# Mutations in an antibody Fv modelled against a nucleotidyltransferase domain protein

The target was the polymerase beta nucleotidyltransferase domain-containing protein from the Parcubacteria group.

Target sequence: MNNAVLTVLPETQQEALKNLGVVLLYVHGSVATGSARKDSDVDIAVLFDHTPADSVEATAGIVAALHGFEKEREMDVSILNEASPLLNQTVASQGKLLYARLPDDALLFEMRAMHEYEYSRQVVRLGQELALQYKYKNTRAYD

Starting Fv, with VH and VL each numbered sequentially: VH: EVKLLESGPGLVAPSESLSITCTISGFSLTYYGVSWIRQPPGKGLEWLGVIWNTGDTHFNSLFKSRLSITRDNSKSQVFLEMDSLQTDDTAMYYCAKDIGAGLIFYWGQGTSVTVSS VL: EIVMTQSPKFMSTSIGDRVNITCKATQNVYKGVTWYQQKPGQSPQALIFLASTRHTGVPARFTGSGSGTDFTLTINNVKSEDLADYFCLQSSHEGATFGSGTKLEIK

Backbone model:
């Protein structure tokens, strides 16, 4: 199948996603950017209305709900509910939205992803600065 | 852990109605659906219908005129109602967690219903 | 409406044998088939979902294959505990349909 990506999923797939408790579904990665090789997976990112207790079962539900969406590629499903701030921001900034349960869900997720990513970068920067201060202090003590 | 337990009347007279209660634990009805399946003695499985996390229902077309599925989320209960029972409605009745898209991994133990005068 | 035609209805086999059970759908169900084992007096237990993925705890001697309309459950190296009824299930937004079942007996 060429990459004539659906901007709106068929109604049957939308109903299946609704019944799974899906809030948002994105395509991301190389397929979303148009740089995919023929054998690349389709990267699917999904936000549920609750963190699934079993990620394998949740992934199976998404694959089942999206039967027929991609005929030649395997689906690689990431669950955004407990994903890293980096993944969430990557999906929010570069992903192609295929499904939203409510019109504002994508905006709310993307705003939260941006804020959590910025916070995580500040924590990483502080840790790097403290590690450098510790190294500098110990180097001077040996002098 | 996920548990489902069916509770029904056991014996029902012909032309009467069946009511079965499924009591669940280990998951929320606001997040997952529940499917109903039956199995006549010595025979195969028949899917009856589902109530989704949204409260929407979908029924097997062979039974839809006689079936109702409802729930009480606060009590963690799902109810199956079936009207106009006949002897060929004698079966083991199961409820099961539907994790989405008809994927059913968690079944109750079933409750036996006999339709006899 | 999707009909699942399951065969055979009955099979008698010996320990160590290989068994194939098939389901044929009246229309494309992609990989949306689940296989169940039902031992006597028990509720069904999932063996294979999405046509070929083993459910947790299922021995590797159970394998599933197929897509579209034709599906096969294979039991390699049959053991005495495999005495059971076996069912396929298709599921879709239109509802779900079980195959008629296969009763497996061990000689």
């Amino acid at each position: 199948m060429n990459n004539a990506v659906l901007t709106v999923l068929p109604e049957t797939q939308q109903e299946a996603l609704k019944n799974l408790g899906v809030v948002l579904l994105y395509v991301h990665g190389s397929v979303a950017t148009g740089s995919a090789r023929k054998d690349s997976d389709v990267d699917i990112a999904v936000l549920f209305d609750h963190t699934p207790a079993d990620s394998v079962e949740a992934t199976a539900g998404i694959v089942a709900a999206l039967h027929g969406f991609e005929k030649e590629r395997e689906m690689d499903v990431s669950i955004l509910n407990e994903a890293s701030p980096l993944l969430n921001q990557t999906v929010a900034s570069q992903g192609k939205l295929l499904y939203a349960r409510l019109p504002d869900d994508a905006l709310l997720f993307e705003m939260r992803a941006m804020h959590e990513y910025e916070y995580s970068r500040q924590v990483v920067r502080l840790g790097q600065e403290l590690a450098l201060q510790y190294k500098y202090k110990n180097t001077r003590a040996y002098d | 852990e996920v548990k489902l337990l069916e509770s029904g009347p056991g014996l029902v007279a012909p032309s009467e109605s069946l009511s079965i209660t499924c009591t669940i634990s280990g998951f929320s009805l606001t997040y997952y659906g529940v499917s109903w399946i039956r199995q006549p003695p010595g025979k195969g499985l028949e899917w009856l219908g589902v109530i989704w996390n949204t409260g929407d229902t979908h029924f097997n077309s062979l039974f839809k005129s006689r079936l109702s599925i409802t729930r009480d989320n606060s009590k963690s209960q799902v109810f199956l109602e079936m009207d106009s029972l006949q002897t060929d409605d004698t079966a083991m009745y199961y409820c099961a967690k539907d994790i989405g898209a008809g994927l059913i991994f968690y079944w109750g133990q079933g409750t036996s219903v006999t339709v006899s005068s | 409406e999707i009909v699942m035609t399951q065969s055979p209805k009955f099979m008698s086999t010996s320990i160590g044998d290989r068994v194939n059970i098939t389901c044929k759908a009246t229309q494309n169900v992609y990989k949306g088939v689940t296989w169940y084992q039902q031992k006597p007096g028990q509720s069904p237990q999932a063996l294979i979902f999405l046509a070929s993925t083993r459910h947790t705890g299922v021995p590797a001697r159970f394998t599933g294959s197929g897509s579209g309309t034709d599906f096969t459950l294979t039991i390699n190296n049959v053991k005495s505990e495999d005495l059971a009824d076996y069912f396929c299930l298709q599921s879709s937004h239109e509802g779900a349909t079980f195959g008629s079942g296969t009763k497996l007996e061990i000689k």

All structures and effects on binding were computed predictions rather than measurements.

Trial 1. VH Asn53→Tyr was paired with VH Phe105→Leu. Asn53, in CDR-H2, hydrogen-bonded to the backbone of target Lys18 and touched target Asn19, while Phe105, in CDR-H3, lay against target Glu57. The variant greatly underperformed the starting design in silico. No reliable binding arrangement emerged. Tyrosine may have been too long to reproduce the hydrogen bond, although the leucine could also have contributed.

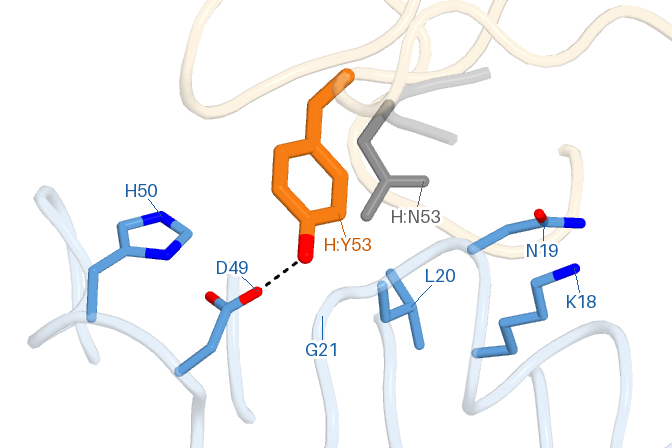
VH Asn53→Tyr is shown near target Lys18 and Asn19, with the old side chain gray, the new one orange and target residues blue. These views use one predicted model apiece and draw its polar contacts as dashes; the discussion ignores those that don't recur across predictions.

Trial 2. VH Gly100→Glu and VH Phe105→Asn altered CDR-H3, where the glycine grazed target Leu20 and the phenylalanine rested on target Glu57. The predicted effect was strongly negative, and the Fv could not be placed with confidence. Putting a carboxylate beside a leucine and removing an aromatic packing surface were both plausible costs.

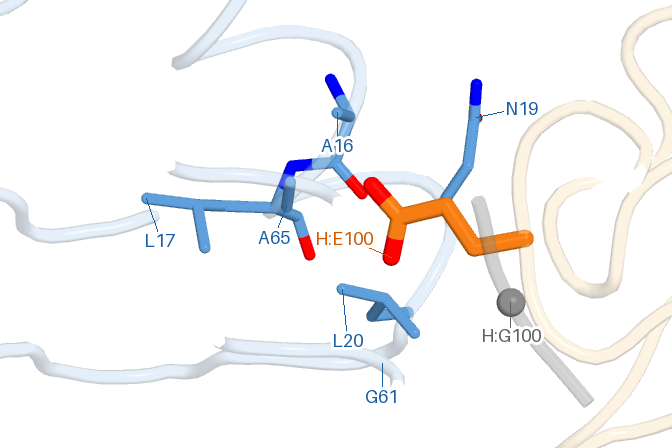
VH Gly100→Glu is overlaid beside target Ala16, Asn19 and Leu20.

Trial 3. VH Tyr31→His in CDR-H1 accompanied VL Gly32→Arg in CDR-L1. The tyrosine contacted target Asp49 and His50, and the glycine made a backbone hydrogen bond to target His67. This pair outperformed the starting design in silico and became the incumbent. His31 kept only the His50 contact, while Arg32 packed against target Ala64 and His67 in place of the hydrogen bond. Arginine's aliphatic stem may have filled space that glycine left empty, but neither mutation was tested alone.

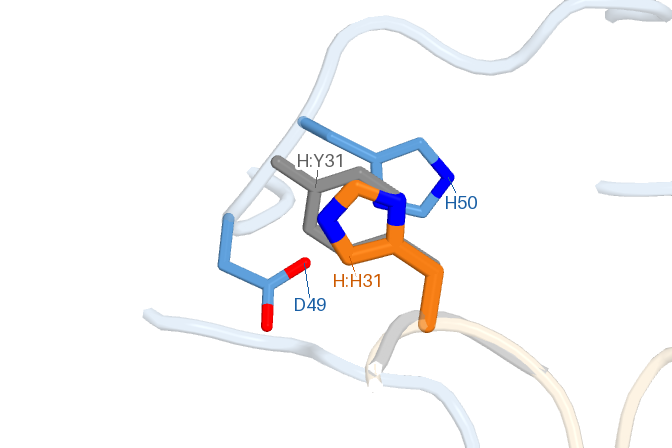
VH Tyr31→His is shown with target Asp49 and His50.

Trial 4. VH Ile99→Pro and VH Tyr106→Lys replaced CDR-H3 residues that both touched target Glu57, the tyrosine also through a hydrogen bond. They were predicted to destabilize the complex severely. The Fv sat differently, with Pro99 against target Ala60 and Lys106 lacking a steady partner, despite its complementary charge to Glu57. Proline may have reshaped the loop, or losing the tyrosine may have released an anchor.

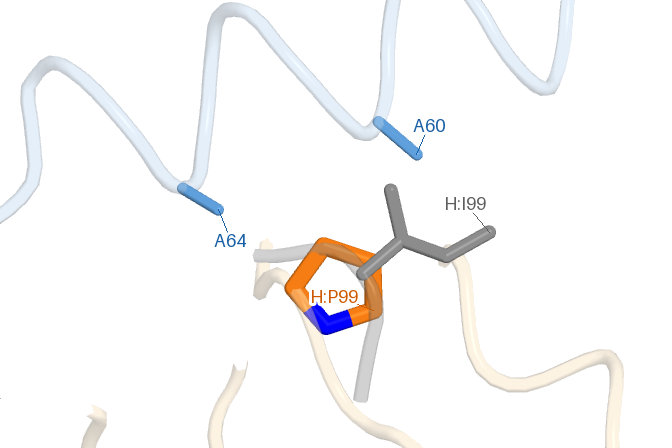
VH Ile99→Pro is overlaid near target Ala60 and Ala64.

Trial 5. VH Ala101→Phe was combined with VH Phe105→Leu, at CDR-H3 positions contacting target Ala64 and Glu57, respectively. In silico, the variant underperformed the incumbent by a wide margin. Its placement was uncertain. A phenyl ring may not have fitted where alanine met the target helix, although Leu105 had also been present in trial 1.

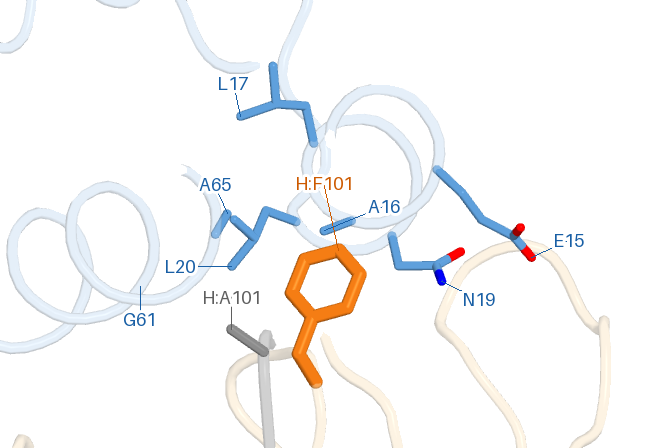
VH Ala101→Phe is overlaid among target Ala16, Leu20, Gly61 and Ala65.

Trial 6. VH Ile99→Thr came with VL Lys31→His. The isoleucine lay against target Glu57, whereas the CDR-L1 lysine had no persistent contact. The predicted effect was negative. Thr99 still touched Glu57, VL His31 remained unengaged, and VL His93 gained contacts with target Glu15 and Ala16. These contacts did not explain the decline.

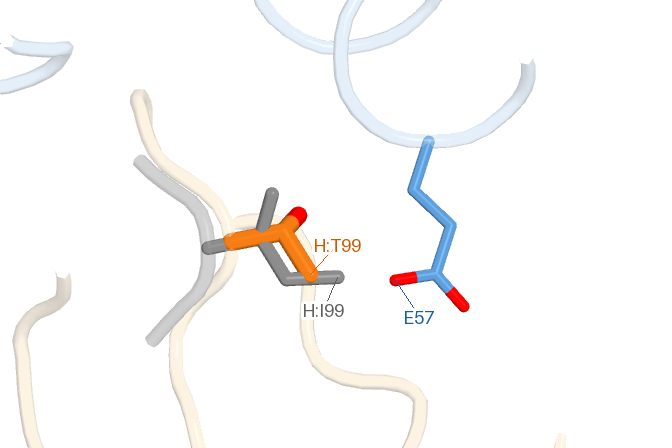
VH Ile99→Thr is shown beside target Glu57.

Trial 7. The mutations were VH Asn53→Gln and VH Ile99→Phe. Asn53 engaged the target's Lys18 backbone and Asn19, and Ile99 met target Glu57. Marked destabilization of the complex was predicted, with no dependable binding geometry. Glutamine retained the amide, but its extra methylene may have misaligned the hydrogen bond. The phenylalanine could equally have crowded CDR-H3.

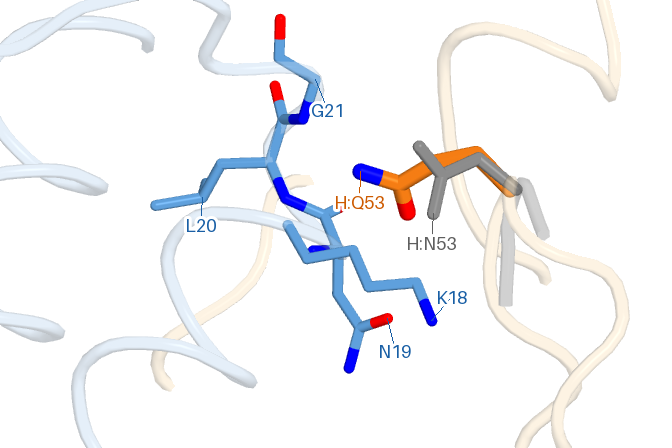
VH Asn53→Gln is overlaid next to target Lys18 and Asn19.

Trial 8. VH Asn53→Tyr was joined by VL Tyr30→His. The asparagine bonded to the backbone of target Lys18, and the CDR-L1 tyrosine covered target His67 and Gly68. The variant heavily underperformed in silico, and its orientation was unresolved. Every replacement of Asn53 had now fared poorly, suggesting a need for its short amide, though always with a second mutation present.

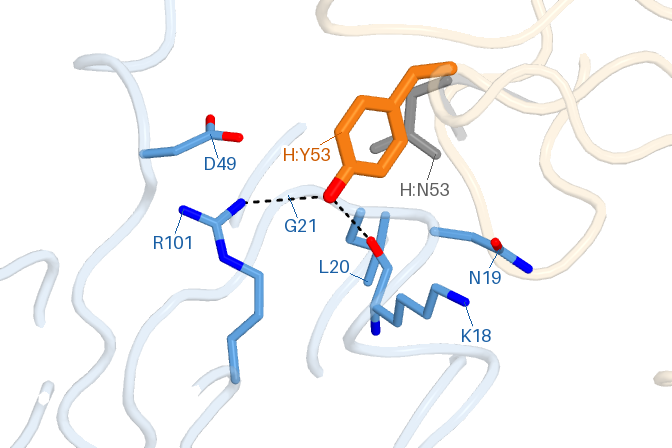
VH Asn53→Tyr is shown with target Lys18, Asn19 and Gly21.

Trial 9. VH Ile99→Val and VH Gly100→Ala changed neighbours that contacted target Glu57 and brushed target Leu20, respectively. The predicted effect was sharply negative. Although each side chain changed by only one carbon, no convincing complex was obtained. The loop may have needed glycine's backbone freedom or small size, or the fuller packing of isoleucine.

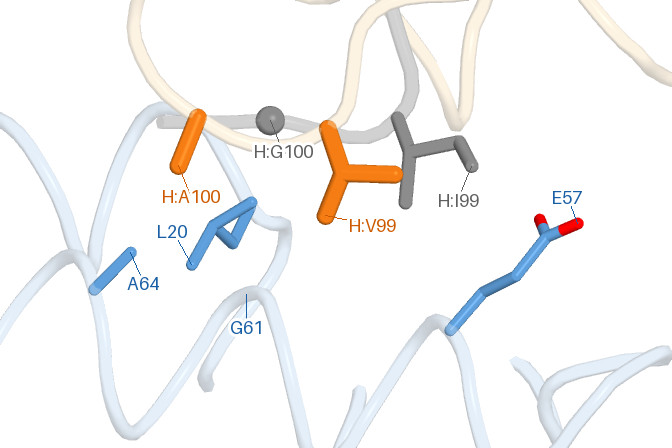
VH Ile99→Val and Gly100→Ala are shown with target Leu20, Glu57, Gly61 and Ala64.

Trial 10. VH Ala101→Leu was tested with the framework mutation VL Phe49→Tyr. The alanine touched target Ala64 and the phenylalanine target Ala60. Together they were predicted to destabilize the complex greatly, leaving no trustworthy contacts to inspect. Leucine, like phenylalanine at VH 101, may have been too large, or the added hydroxyl may have suited the nonpolar helix face poorly.

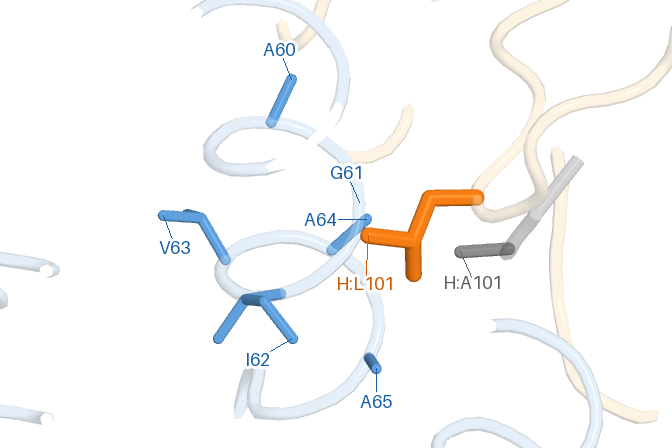
VH Ala101→Leu is overlaid against target Gly61, Ala64 and Ala65.

Trial 11. VH Ala101→Val was paired with VL Arg32→Val. Both original residues touched target Ala64, and the arginine also reached target His67. The predicted effect was positive, and the variant, still carrying VH His31, became the incumbent. Val101 nestled among target Ala16, Leu20, Gly61 and Ala65, while Val32 kept the arginine's partners. VH Ile99 shifted from target Glu57 to Leu20, and VL Phe49 gained target Val56. Valine at VH 101 plausibly filled a shallow nonpolar recess too small for leucine or phenylalanine, but its contribution could not be separated from that of Val32.

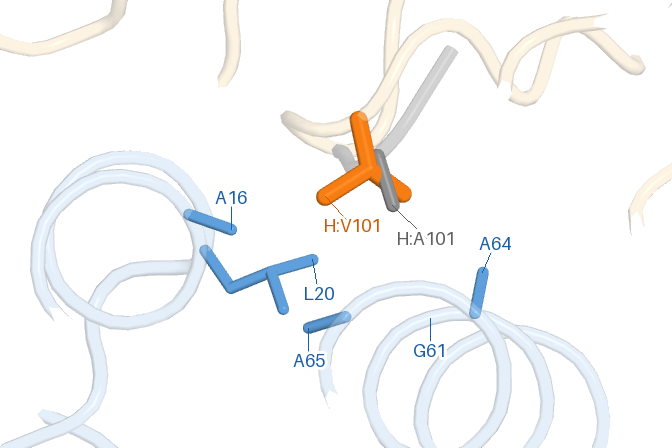
VH Ala101→Val is shown among target Ala16, Leu20, Gly61, Ala64 and Ala65.

Trial 12. VH Val101→Asp and VH Phe105→Asn replaced the residue in that recess and the ring against target Glu57. The result underperformed the new incumbent drastically in silico and had no well-defined binding mode. Burying a charge among nonpolar residues was probably costly, though Asn105, shared with trial 2, may also have mattered.

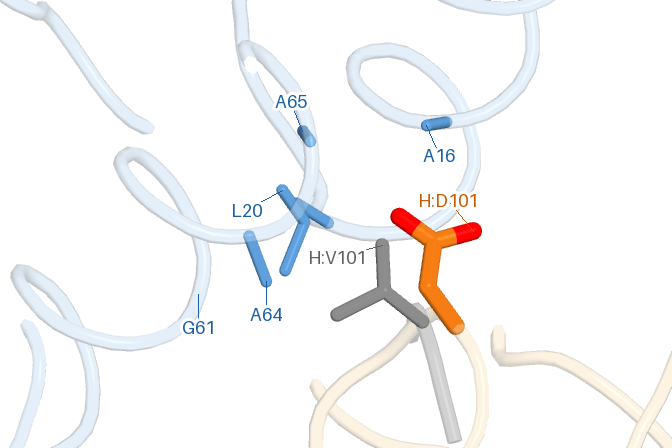
VH Val101→Asp is overlaid among target Ala16, Leu20, Gly61 and Ala65.

Trial 13. VH Gly100→Trp accompanied VL Val32→Gln. The glycine lightly touched target Ala16, Asn19 and Leu20, and the valine rested on target Ala64 and His67. A large negative effect was predicted, and the Fv's position was indeterminate. Since VL 32 had accommodated the long, polar arginine, tryptophan was the likelier cause, consistent with the other Gly100 variants.

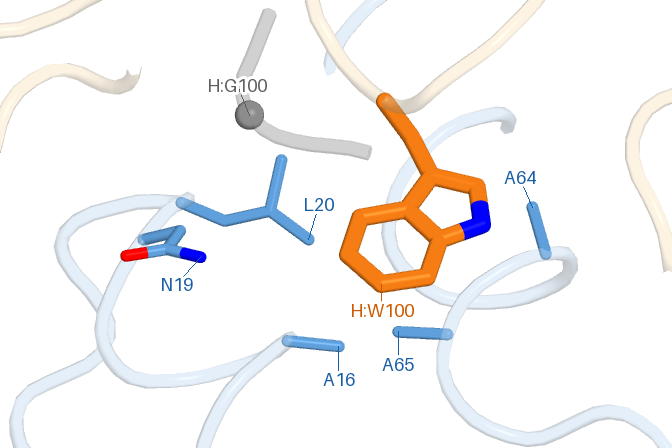
VH Gly100→Trp is shown near target Ala16, Asn19 and Leu20.

Trial 14. VH His31→Arg was combined with VH His58→Asp. His31 lay against target His50, while His58, in CDR-H2, had no lasting target contact. The pair was predicted to destabilize the complex. Arg31 still touched His50 and Asp58 stayed unengaged, but VH Tyr32 lost both its hydrogen bond and its packing with His50. The flexible arginine may have unsettled a neighbour that tyrosine or histidine at VH 31 had left in place.

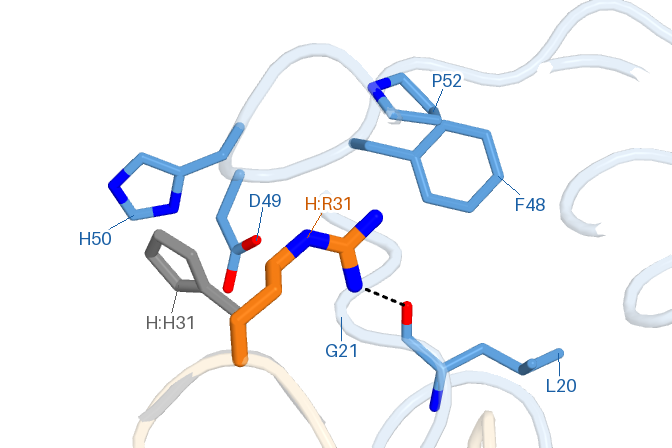
VH His31→Arg is shown with target Asp49, His50 and Pro52.

Trial 15. VH Tyr106→Glu and VL Tyr30→Glu replaced one tyrosine hydrogen-bonded to target Glu57 and another lying over target His67 and Gly68. The variant underperformed the incumbent in silico. Glu106 sat close to the like-charged Glu57, and Glu30 retained only His67. Charge repulsion and reduced aromatic packing were the likely costs.

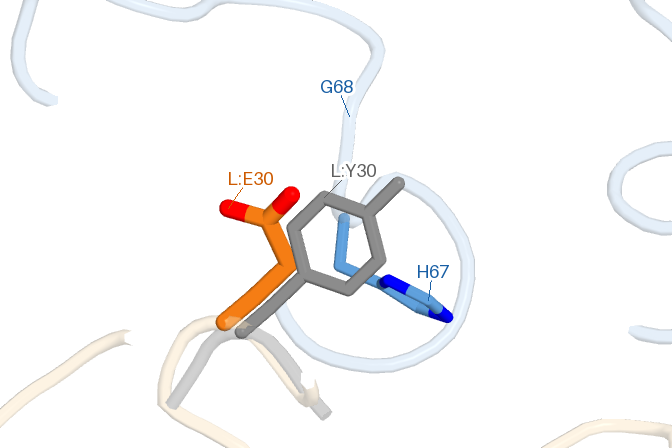
VL Tyr30→Glu is shown beside target His67 and Gly68.

The best design came from trial 11. It carried VH Tyr31→His, VH Ala101→Val and VL Gly32→Val relative to the start, which it far outperformed in silico, and its interface was confidently predicted.

Final Fv: VH: EVKLLESGPGLVAPSESLSITCTISGFSLTHYGVSWIRQPPGKGLEWLGVIWNTGDTHFNSLFKSRLSITRDNSKSQVFLEMDSLQTDDTAMYYCAKDIGVGLIFYWGQGTSVTVSS VL: EIVMTQSPKFMSTSIGDRVNITCKATQNVYKVVTWYQQKPGQSPQALIFLASTRHTGVPARFTGSGSGTDFTLTINNVKSEDLADYFCLQSSHEGATFGSGTKLEIK

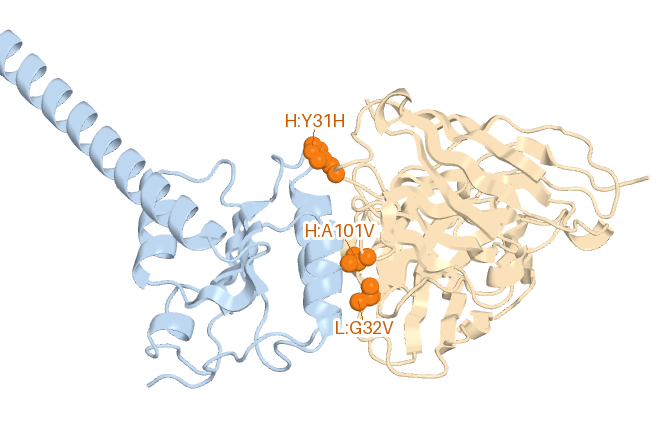
The whole final complex is shown with the target pale blue, the Fv pale orange and side chains differing from the start as orange spheres.

For this target, the predictions favored closely fitted nonpolar packing against the helices. This meant a compact hydrophobe at VH 101 among target Ala16, Leu20, Gly61 and Ala65, preceded by VH Gly100 and by VH Ile99 against Leu20. VH Leu103, VL Phe49 and VL Leu50 covered the target face from Val56 to Ala64, and VL 32 supplied an aliphatic surface for target Ala64 and His67.

Around that core, the favored contacts were aromatic or hydrogen-bonding: the short amide of VH Asn53 on the backbone of target Lys18 and Asn19, VH His31 and Tyr32 on target His50, VH Phe105 and Tyr106 on target Glu57, and VL Tyr30 on target His67 and Gly68. Because mutations came in pairs, single-position preferences remained inferences. With that caveat, the predictions favored retaining VH Asn53, Ile99, Gly100 and the contacting aromatic rings, while avoiding bulk or negative charge at VH 101 and a carboxylate beside target Glu57.